Biochemist: The target is a phage portal protein from Clostridiaceae, possibly just one domain, and the binder is a nanobody.

Target: MKLIEEQYLPEQKEIVISNRFVGENGQPISWKIKALKEKEHQKIKKREGEDIEKYWGRFCANCVVLPNLNDEELLKSYGCHSADEVLKEMLTMGEYMILLKTVREQNCFEERKQNIKYDIKKP

Starting design: QVQLVESGGGLVQAGDSLRLSCAASGLTSGILRMGWFRQAPGREREFVASINRVFGKNYGTDSVKGRFAISRDNAKNTMYLQMNSLKPEDTAVYYCAASRSPDGDASYDYWGQGTQVTVSS

Structure prediction before any mutation:
């Protein structure tokens, strides 16, 4: 049933994260971002002793539907072994912060500025 | 360090089909975009079609949409251009090109030597 499926489907958002990635038609390519199901989040929860920046990297990478960050040729092109690494090689710092903000909003992290501001402004 | 070799060109009649192949060899790891260009005598080289592996998008110039289809066999490092309903205006040397950048504005770094396609009326 389409209605039942939509009721349980995590919301997806199309947004331009970077104007540097354009199609052959010269238009920026939209990224597709999803919210995580709790089952998905349980597999990537912050580990004891882990740097919170590394946790958010894994979180972001798992929310990106398009582009496919696990594509083996993409990983090889950037010399990376994981989707969270390739994000940091593909994006500028500002673009990465846009992605992080989008991912947090999509997953219902309220913009209680203290948490987001603190994490984003860390060197 | 990447060689691209086109094949499948030839002389055909208007309305016929041809399938071009582009075999990539050498250091092919990390190639993210591949495309076809064509150049008719006395004309500038023009974009025909491309495939972007990372963003899962195929592009084609307006004059070939609905007639040409691009595909890639990753196991063989080969790209194909299926050309249907060929017209005399499709007569050109067809070139395969490849890029390690997923950005469509980035130039193509590797080029083949071309294959002739001639469509007679």
């Amino acid at each position: 049933m389409k209605l039942i499926e939509e009721q349980y489907l995590p919301e997806q958002k199309e947004i331009v994260i970077s104007n540097r990635f354009v199609g052959e038609n010269g238009q920026p390519i939209s990224w597709k971002i999803k919210a995580l199901k709790e089952k998905e989040h349980q597999k990537i929860k912050k580990r004891e002793g882990e740097d919170i920046e590394k946790y958010w990297g894994r979180f972001c990478a798992n929310c990106v539907v398009l582009p496919n960050l696990n594509d083996e040729e993409l990983l090889k092109s950037y010399g990376c072994h994981s989707a969270d690494e390739v994000l940091k090689e593909m994006l500028t710092m500002g673009e990465y912060m846009i992605l992080l903000k989008t991912v947090r909003e999509q997953n219902c992290f309220e913009e209680r500025k203290q948490n987001i501001k603190y994490d984003i402004k860390k060197p | 360090q990447v060689q691209l070799v086109e094949s499948g060109g030839g002389l055909v009649q208007a309305g016929d089909s041809l399938r071009l192949s582009c075999a990539a060899s050498g250091l092919t790891s990390g190639i993210l975009r591949m495309g076809w260009f064509r150049q008719a005598p006395g004309r500038e080289r023009e974009f025909v079609a491309s495939i972007n592996r990372v963003f899962g998008k195929n592009y084609g110039t307006d004059s070939v949409k609905g007639r040409f289809a691009i595909s890639r066999d990753n196991a063989k490092n080969t790209m194909y251009l299926q050309m249907n309903s060929l017209k005399p205006e499709d007569t050109a040397v067809y070139y395969c090109a490849a890029s390690r950048s997923p950005d469509g504005d980035a130039s193509y770094d590797y080029w083949g030597q071309g294959t002739q396609v001639t469509v007679s009326s």

How does the design sit?

Structural biologist: All structures and binding effects here are computed, not measured. Numbering runs sequentially along each chain, without an antibody scheme. The target's loop residue Glu24 is surrounded by the binder's Arg33, Phe47, Ser50, Tyr59 and Tyr108. CDR3 follows the same loop at target Phe21 and Val22. In CDR2, Phe55 rests against target Phe21, Ile29, Trp31 and Pro67, while Leu32 in CDR1 lies on a target helix.

Biochemist: What happens in the trial of S50T with D103I?

Structural biologist: The pair is predicted to be neutral, so the starting design remains the baseline. Binder Thr50 still touches target Glu24 but loses serine's hydrogen bond. In CDR3, Ile103 lies against target Arg20 and Phe21, giving up aspartate's hydrogen bond to the Val22 backbone. Binder Val54 gains a backbone hydrogen bond with target Asn68, so gains and losses may cancel.

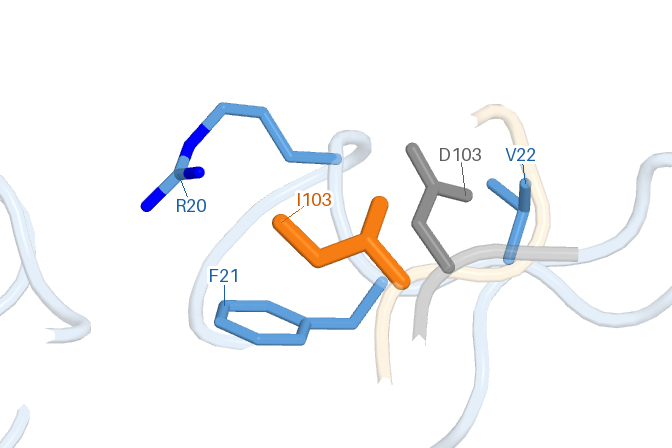
D103I near target Arg20, Phe21 and Val22, with the old side chain gray, the new one orange and target residues blue. Dashes in these pictures mark polar contacts in a single prediction; the discussion ignores those that don't recur across predictions.

Biochemist: And D103T alone?

Structural biologist: It outperforms the baseline in silico by a wide margin and is carried forward. Like aspartate, Thr103 contacts target Phe21 and hydrogen-bonds to the Val22 backbone, but it also bonds to the Arg20 backbone. The binder's Val54 bond to target Asn68 appears again. Threonine probably suits this spot by offering a hydroxyl to the backbone without bringing a charge beside an aromatic ring.

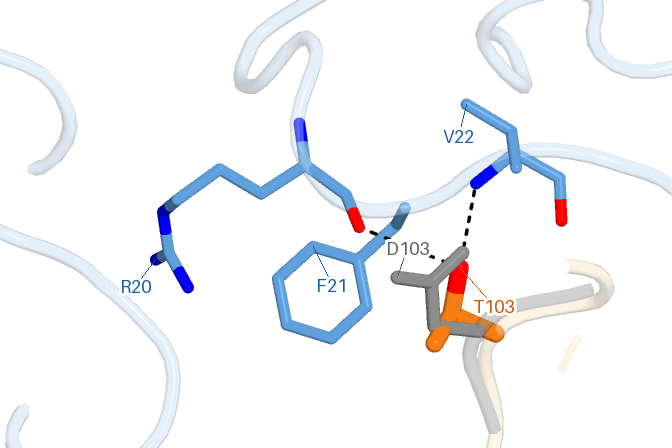
D103T beside target Arg20, Phe21 and Val22.

Biochemist: What about its neighbor, with G104A?

Structural biologist: That swap is disfavored by the calculation and is dropped. Alanine keeps glycine's backbone hydrogen bond with target Val22 and adds contact with Val22, Gly23 and Glu24. Those contacts don't explain the setback.

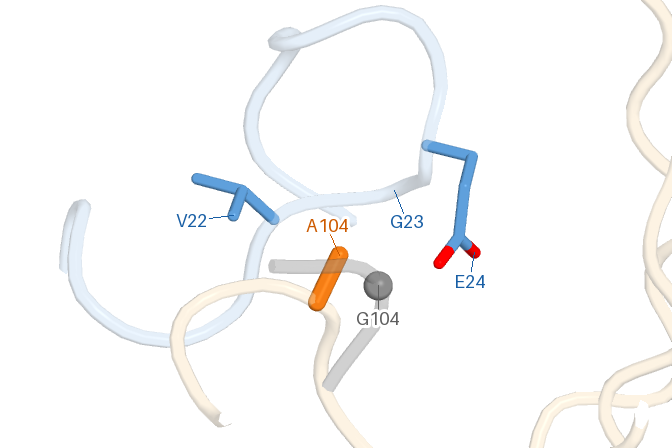
G104A beside target Val22, Gly23 and Glu24.

Biochemist: How do F55T and Y59T fare together?

Structural biologist: They are predicted to weaken binding greatly, so the baseline stands. Binder Phe55 covers the target's hydrophobic patch, and Tyr59 lies along target Gly23, Glu24 and Asn25. With threonines there, the nanobody has no reliable placement. Losing broad aromatic surfaces is a plausible cause, though the two effects can't be separated.

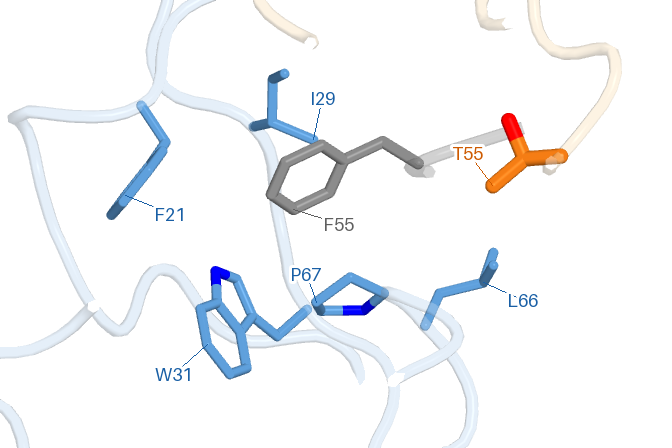
F55T, laid onto the earlier design's pose, with target Phe21, Ile29, Trp31, Leu66 and Pro67.

Biochemist: And S29T with F55L?

Structural biologist: This variant underperforms in silico and is set aside. Binder position 29, in CDR1, only grazes target Glu73 and Lys76 either way. Leu55 keeps target Ile29 and Pro67 but no longer reaches Phe21 or Trp31, and binder Val54 loses Pro67. Leucine seems too small for the patch, although S29T could contribute.

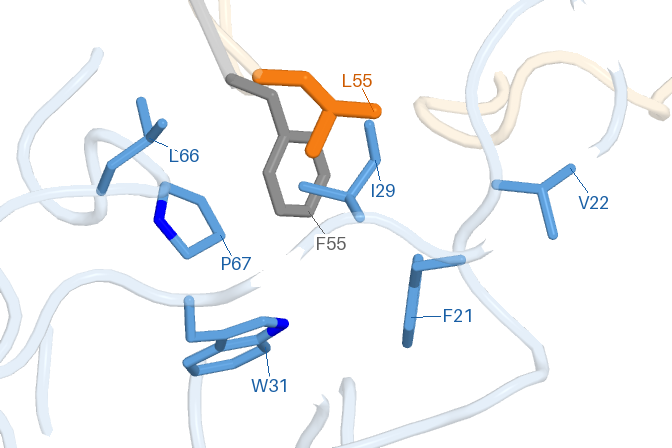
F55L with target Phe21, Ile29, Trp31 and Pro67.

Biochemist: What does G56E with N58T do?

Structural biologist: The calculation favors this CDR2 pair, and both swaps join D103T in the baseline. Binder Gly56 hardly reaches target Leu66, whereas Glu56 rests against it, perhaps through the nonpolar stem of its side chain. Binder position 58 has no consistent target contact before or after. The added packing may help, but neither swap can claim the gain alone.

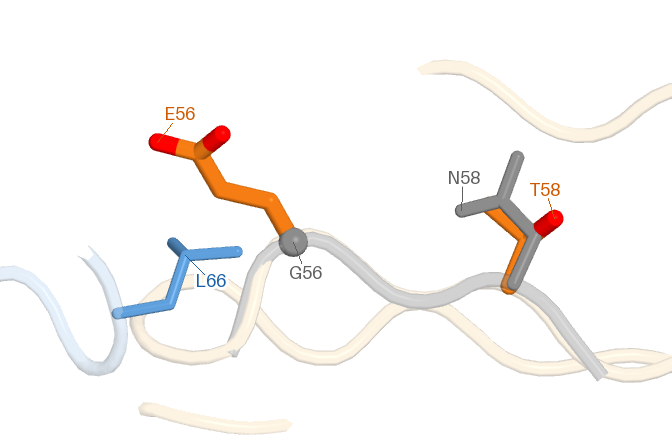
G56E and N58T, with target Leu66.

Biochemist: How about G30N with Y59G?

Structural biologist: They are predicted to be strongly deleterious, and neither is kept. In the baseline, the backbone of binder Gly30 hydrogen-bonds to Glu73 on the target helix, and Tyr59 covers the target's Glu24 loop. The variant can't be placed with confidence. Asparagine may restrict the CDR1 backbone, removing the tyrosine ring may leave a gap, or both.

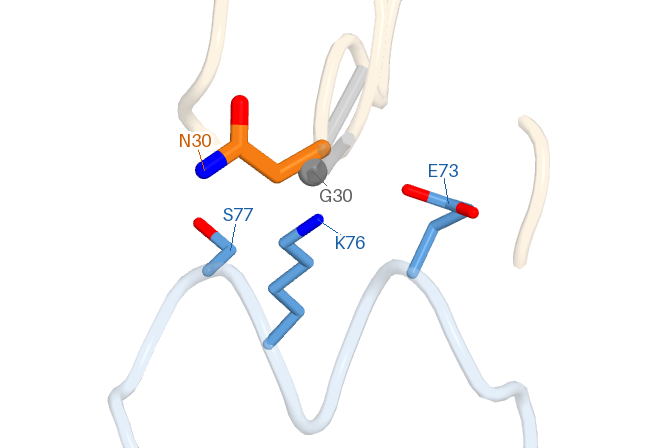
G30N near target Glu73, Lys76 and Ser77.

Biochemist: And N52V with F55D?

Structural biologist: The calculation heavily disfavors them, leaving the baseline unchanged. Binder Asn52 only brushes target Ile29, while Phe55 spans the hydrophobic patch. No dependable pose emerges after the swaps. Burying a carboxylate among nonpolar side chains is usually costly, so I suspect Asp55, without clearing Val52.

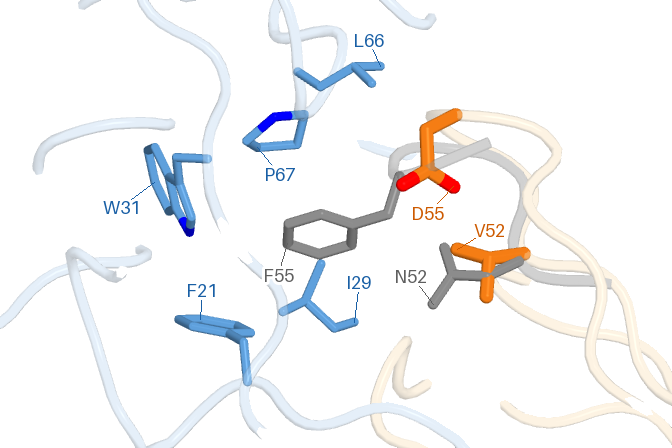
F55D and N52V, laid onto the earlier design's pose, with target Phe21, Ile29, Trp31 and Pro67.

Biochemist: What comes of F55L with E56G?

Structural biologist: That combination underperforms badly in silico and is discarded. It shrinks the binder's side chain on the hydrophobic patch and removes the one against target Leu66, and the pose becomes uncertain. Leu55 does yield a pose in the S29T variant, which also has Gly56, so these two side chains don't fully explain the difference.

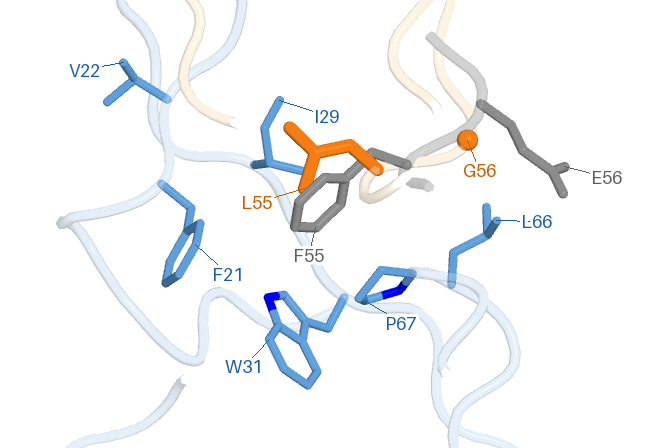
F55L and E56G with target Phe21, Ile29, Trp31, Leu66 and Pro67.

Biochemist: And K57E with G104A?

Structural biologist: Predicted binding weakens sharply, so the baseline holds. Binder Lys57 skims target Ile29, and Glu57 skims Gly23 as well. Ala104 makes the same contacts as before, while binder Tyr59 loses target Gly23. Reversing the charge may be unwelcome near the target's acidic Glu24 loop, but the contacts show no direct conflict.

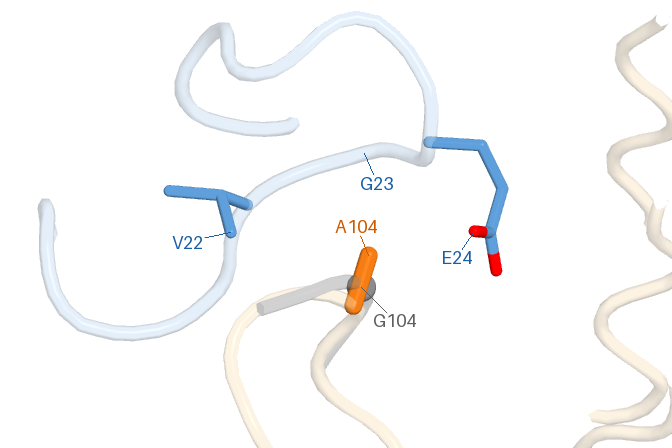
G104A, from the variant with K57E, beside target Val22, Gly23 and Glu24.

Biochemist: What does G104A do alone on this baseline?

Structural biologist: Here it is predicted to be neutral, and glycine stays. Alanine again keeps the backbone bond and touches target Val22, Gly23 and Glu24, while binder Lys57 settles against target Ile29. This points to K57E, alone or in combination, as the source of the preceding loss. Alanine's extra contact brings no benefit on either baseline.

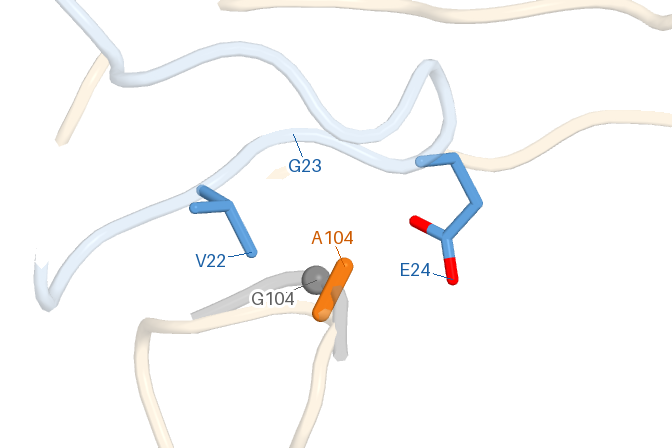
G104A with target Val22, Gly23 and Glu24.

Biochemist: How does R33K fare?

Structural biologist: It is predicted to be severely deleterious, so arginine stays. Lys33 in CDR1 preserves the salt bridge to target Glu24. However, binder Thr103 loses its bonds to the target's Arg20 and Val22 backbone, and binder Asp105 loses contact with Val22. Arginine's longer reach and flat guanidinium group may hold the interface in an arrangement that charge alone can't maintain.

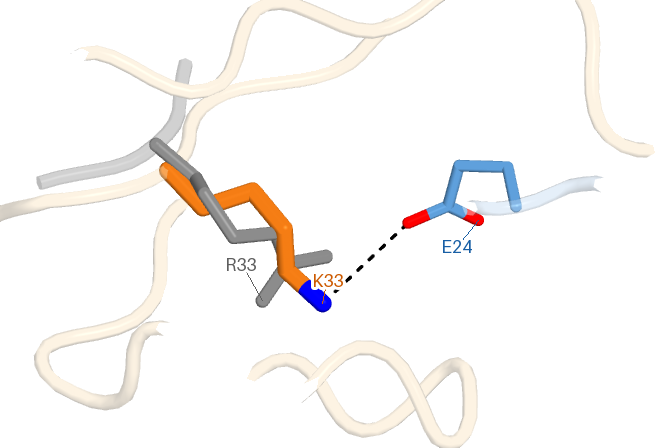
R33K with target Glu24.

Biochemist: And K57R?

Structural biologist: The calculation shows no real preference, and the baseline keeps lysine. Arginine makes only glancing contact with target Ser30 and Leu66, besides the Ile29 that lysine brushes. Either positive side chain seems acceptable at this edge.

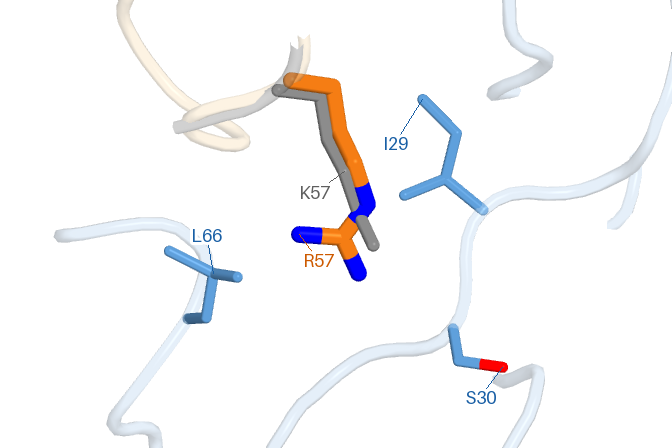
K57R near target Ile29, Ser30 and Leu66.

Biochemist: What about D105G?

Structural biologist: Predicted binding is essentially unchanged, and the swap isn't adopted. Asp105 in CDR3 leans on target Val22, which glycine scarcely reaches. That contact apparently contributes little.

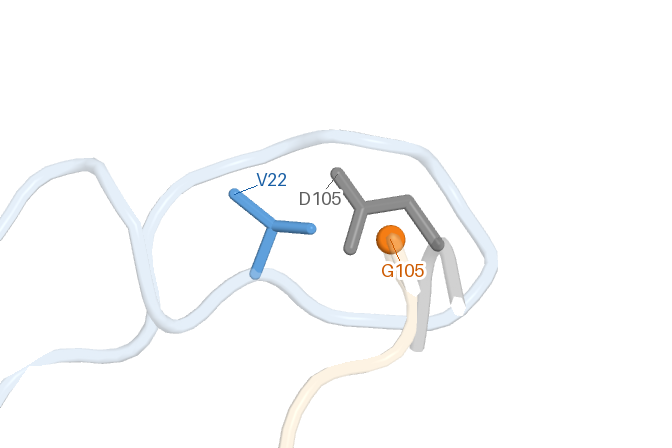
D105G beside target Val22.

Biochemist: And L32Y with F55V?

Structural biologist: They are predicted to weaken binding substantially and are not kept. Binder Leu32 fits against target Glu73, Leu74 and Ser77, and Phe55 fills the hydrophobic patch, but the variant has no trustworthy pose. Tyrosine may crowd the helix while valine underfills the patch; either could be responsible.

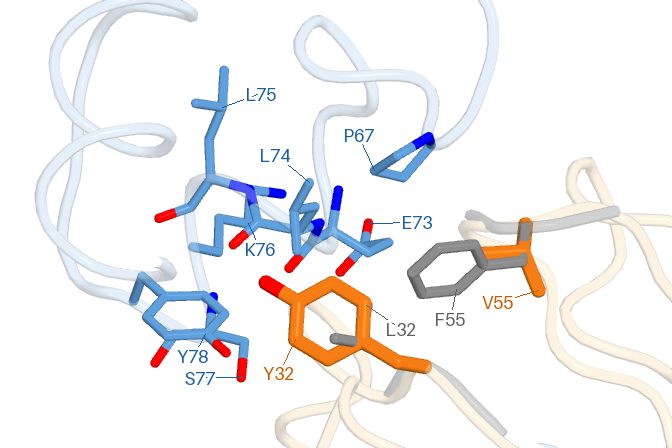
F55V and L32Y, laid onto the earlier design's pose, with target Pro67, Glu73, Leu74 and Ser77.

Biochemist: Which design comes out best overall?

Structural biologist: The one with G56E, N58T and D103T. It far outperforms the start in silico, and its interface is predicted with confidence.

Final design: QVQLVESGGGLVQAGDSLRLSCAASGLTSGILRMGWFRQAPGREREFVASINRVFEKTYGTDSVKGRFAISRDNAKNTMYLQMNSLKPEDTAVYYCAASRSPTGDASYDYWGQGTQVTVSS

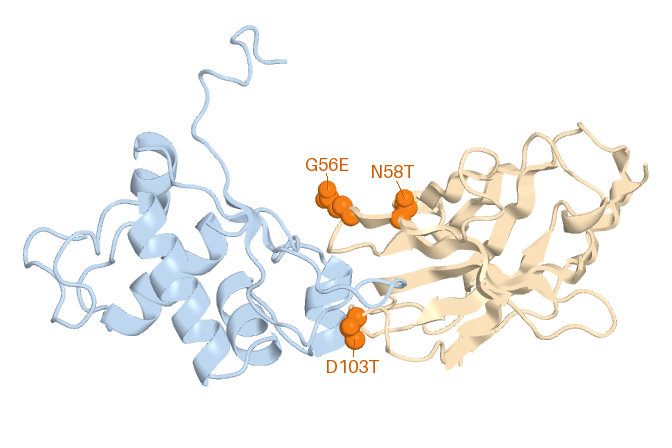
The whole final complex, target pale blue and binder pale orange, with side chains that differ from the start as orange spheres.

Biochemist: So what does this target want from a binder?

Structural biologist: The predictions favor threonine at binder position 103, bonding to the target's Arg20 and Val22 backbone, and arginine at 33, pairing with target Glu24. Each is supported by a single swap. They also favor phenylalanine at 55 on the hydrophobic patch: every variant with something smaller there does worse, though each carries another swap. Glu56 against target Leu66 is favored together with Thr58. The binder's Gly30, Leu32 and Tyr59 look worth keeping, on evidence from paired swaps only.

Binder position 105 tolerates glycine, and 57 accepts lysine or arginine. The predictions argue against lysine at 33, small or charged residues at 55 and probably glutamate at 57, and they offer no reason to enlarge Gly104.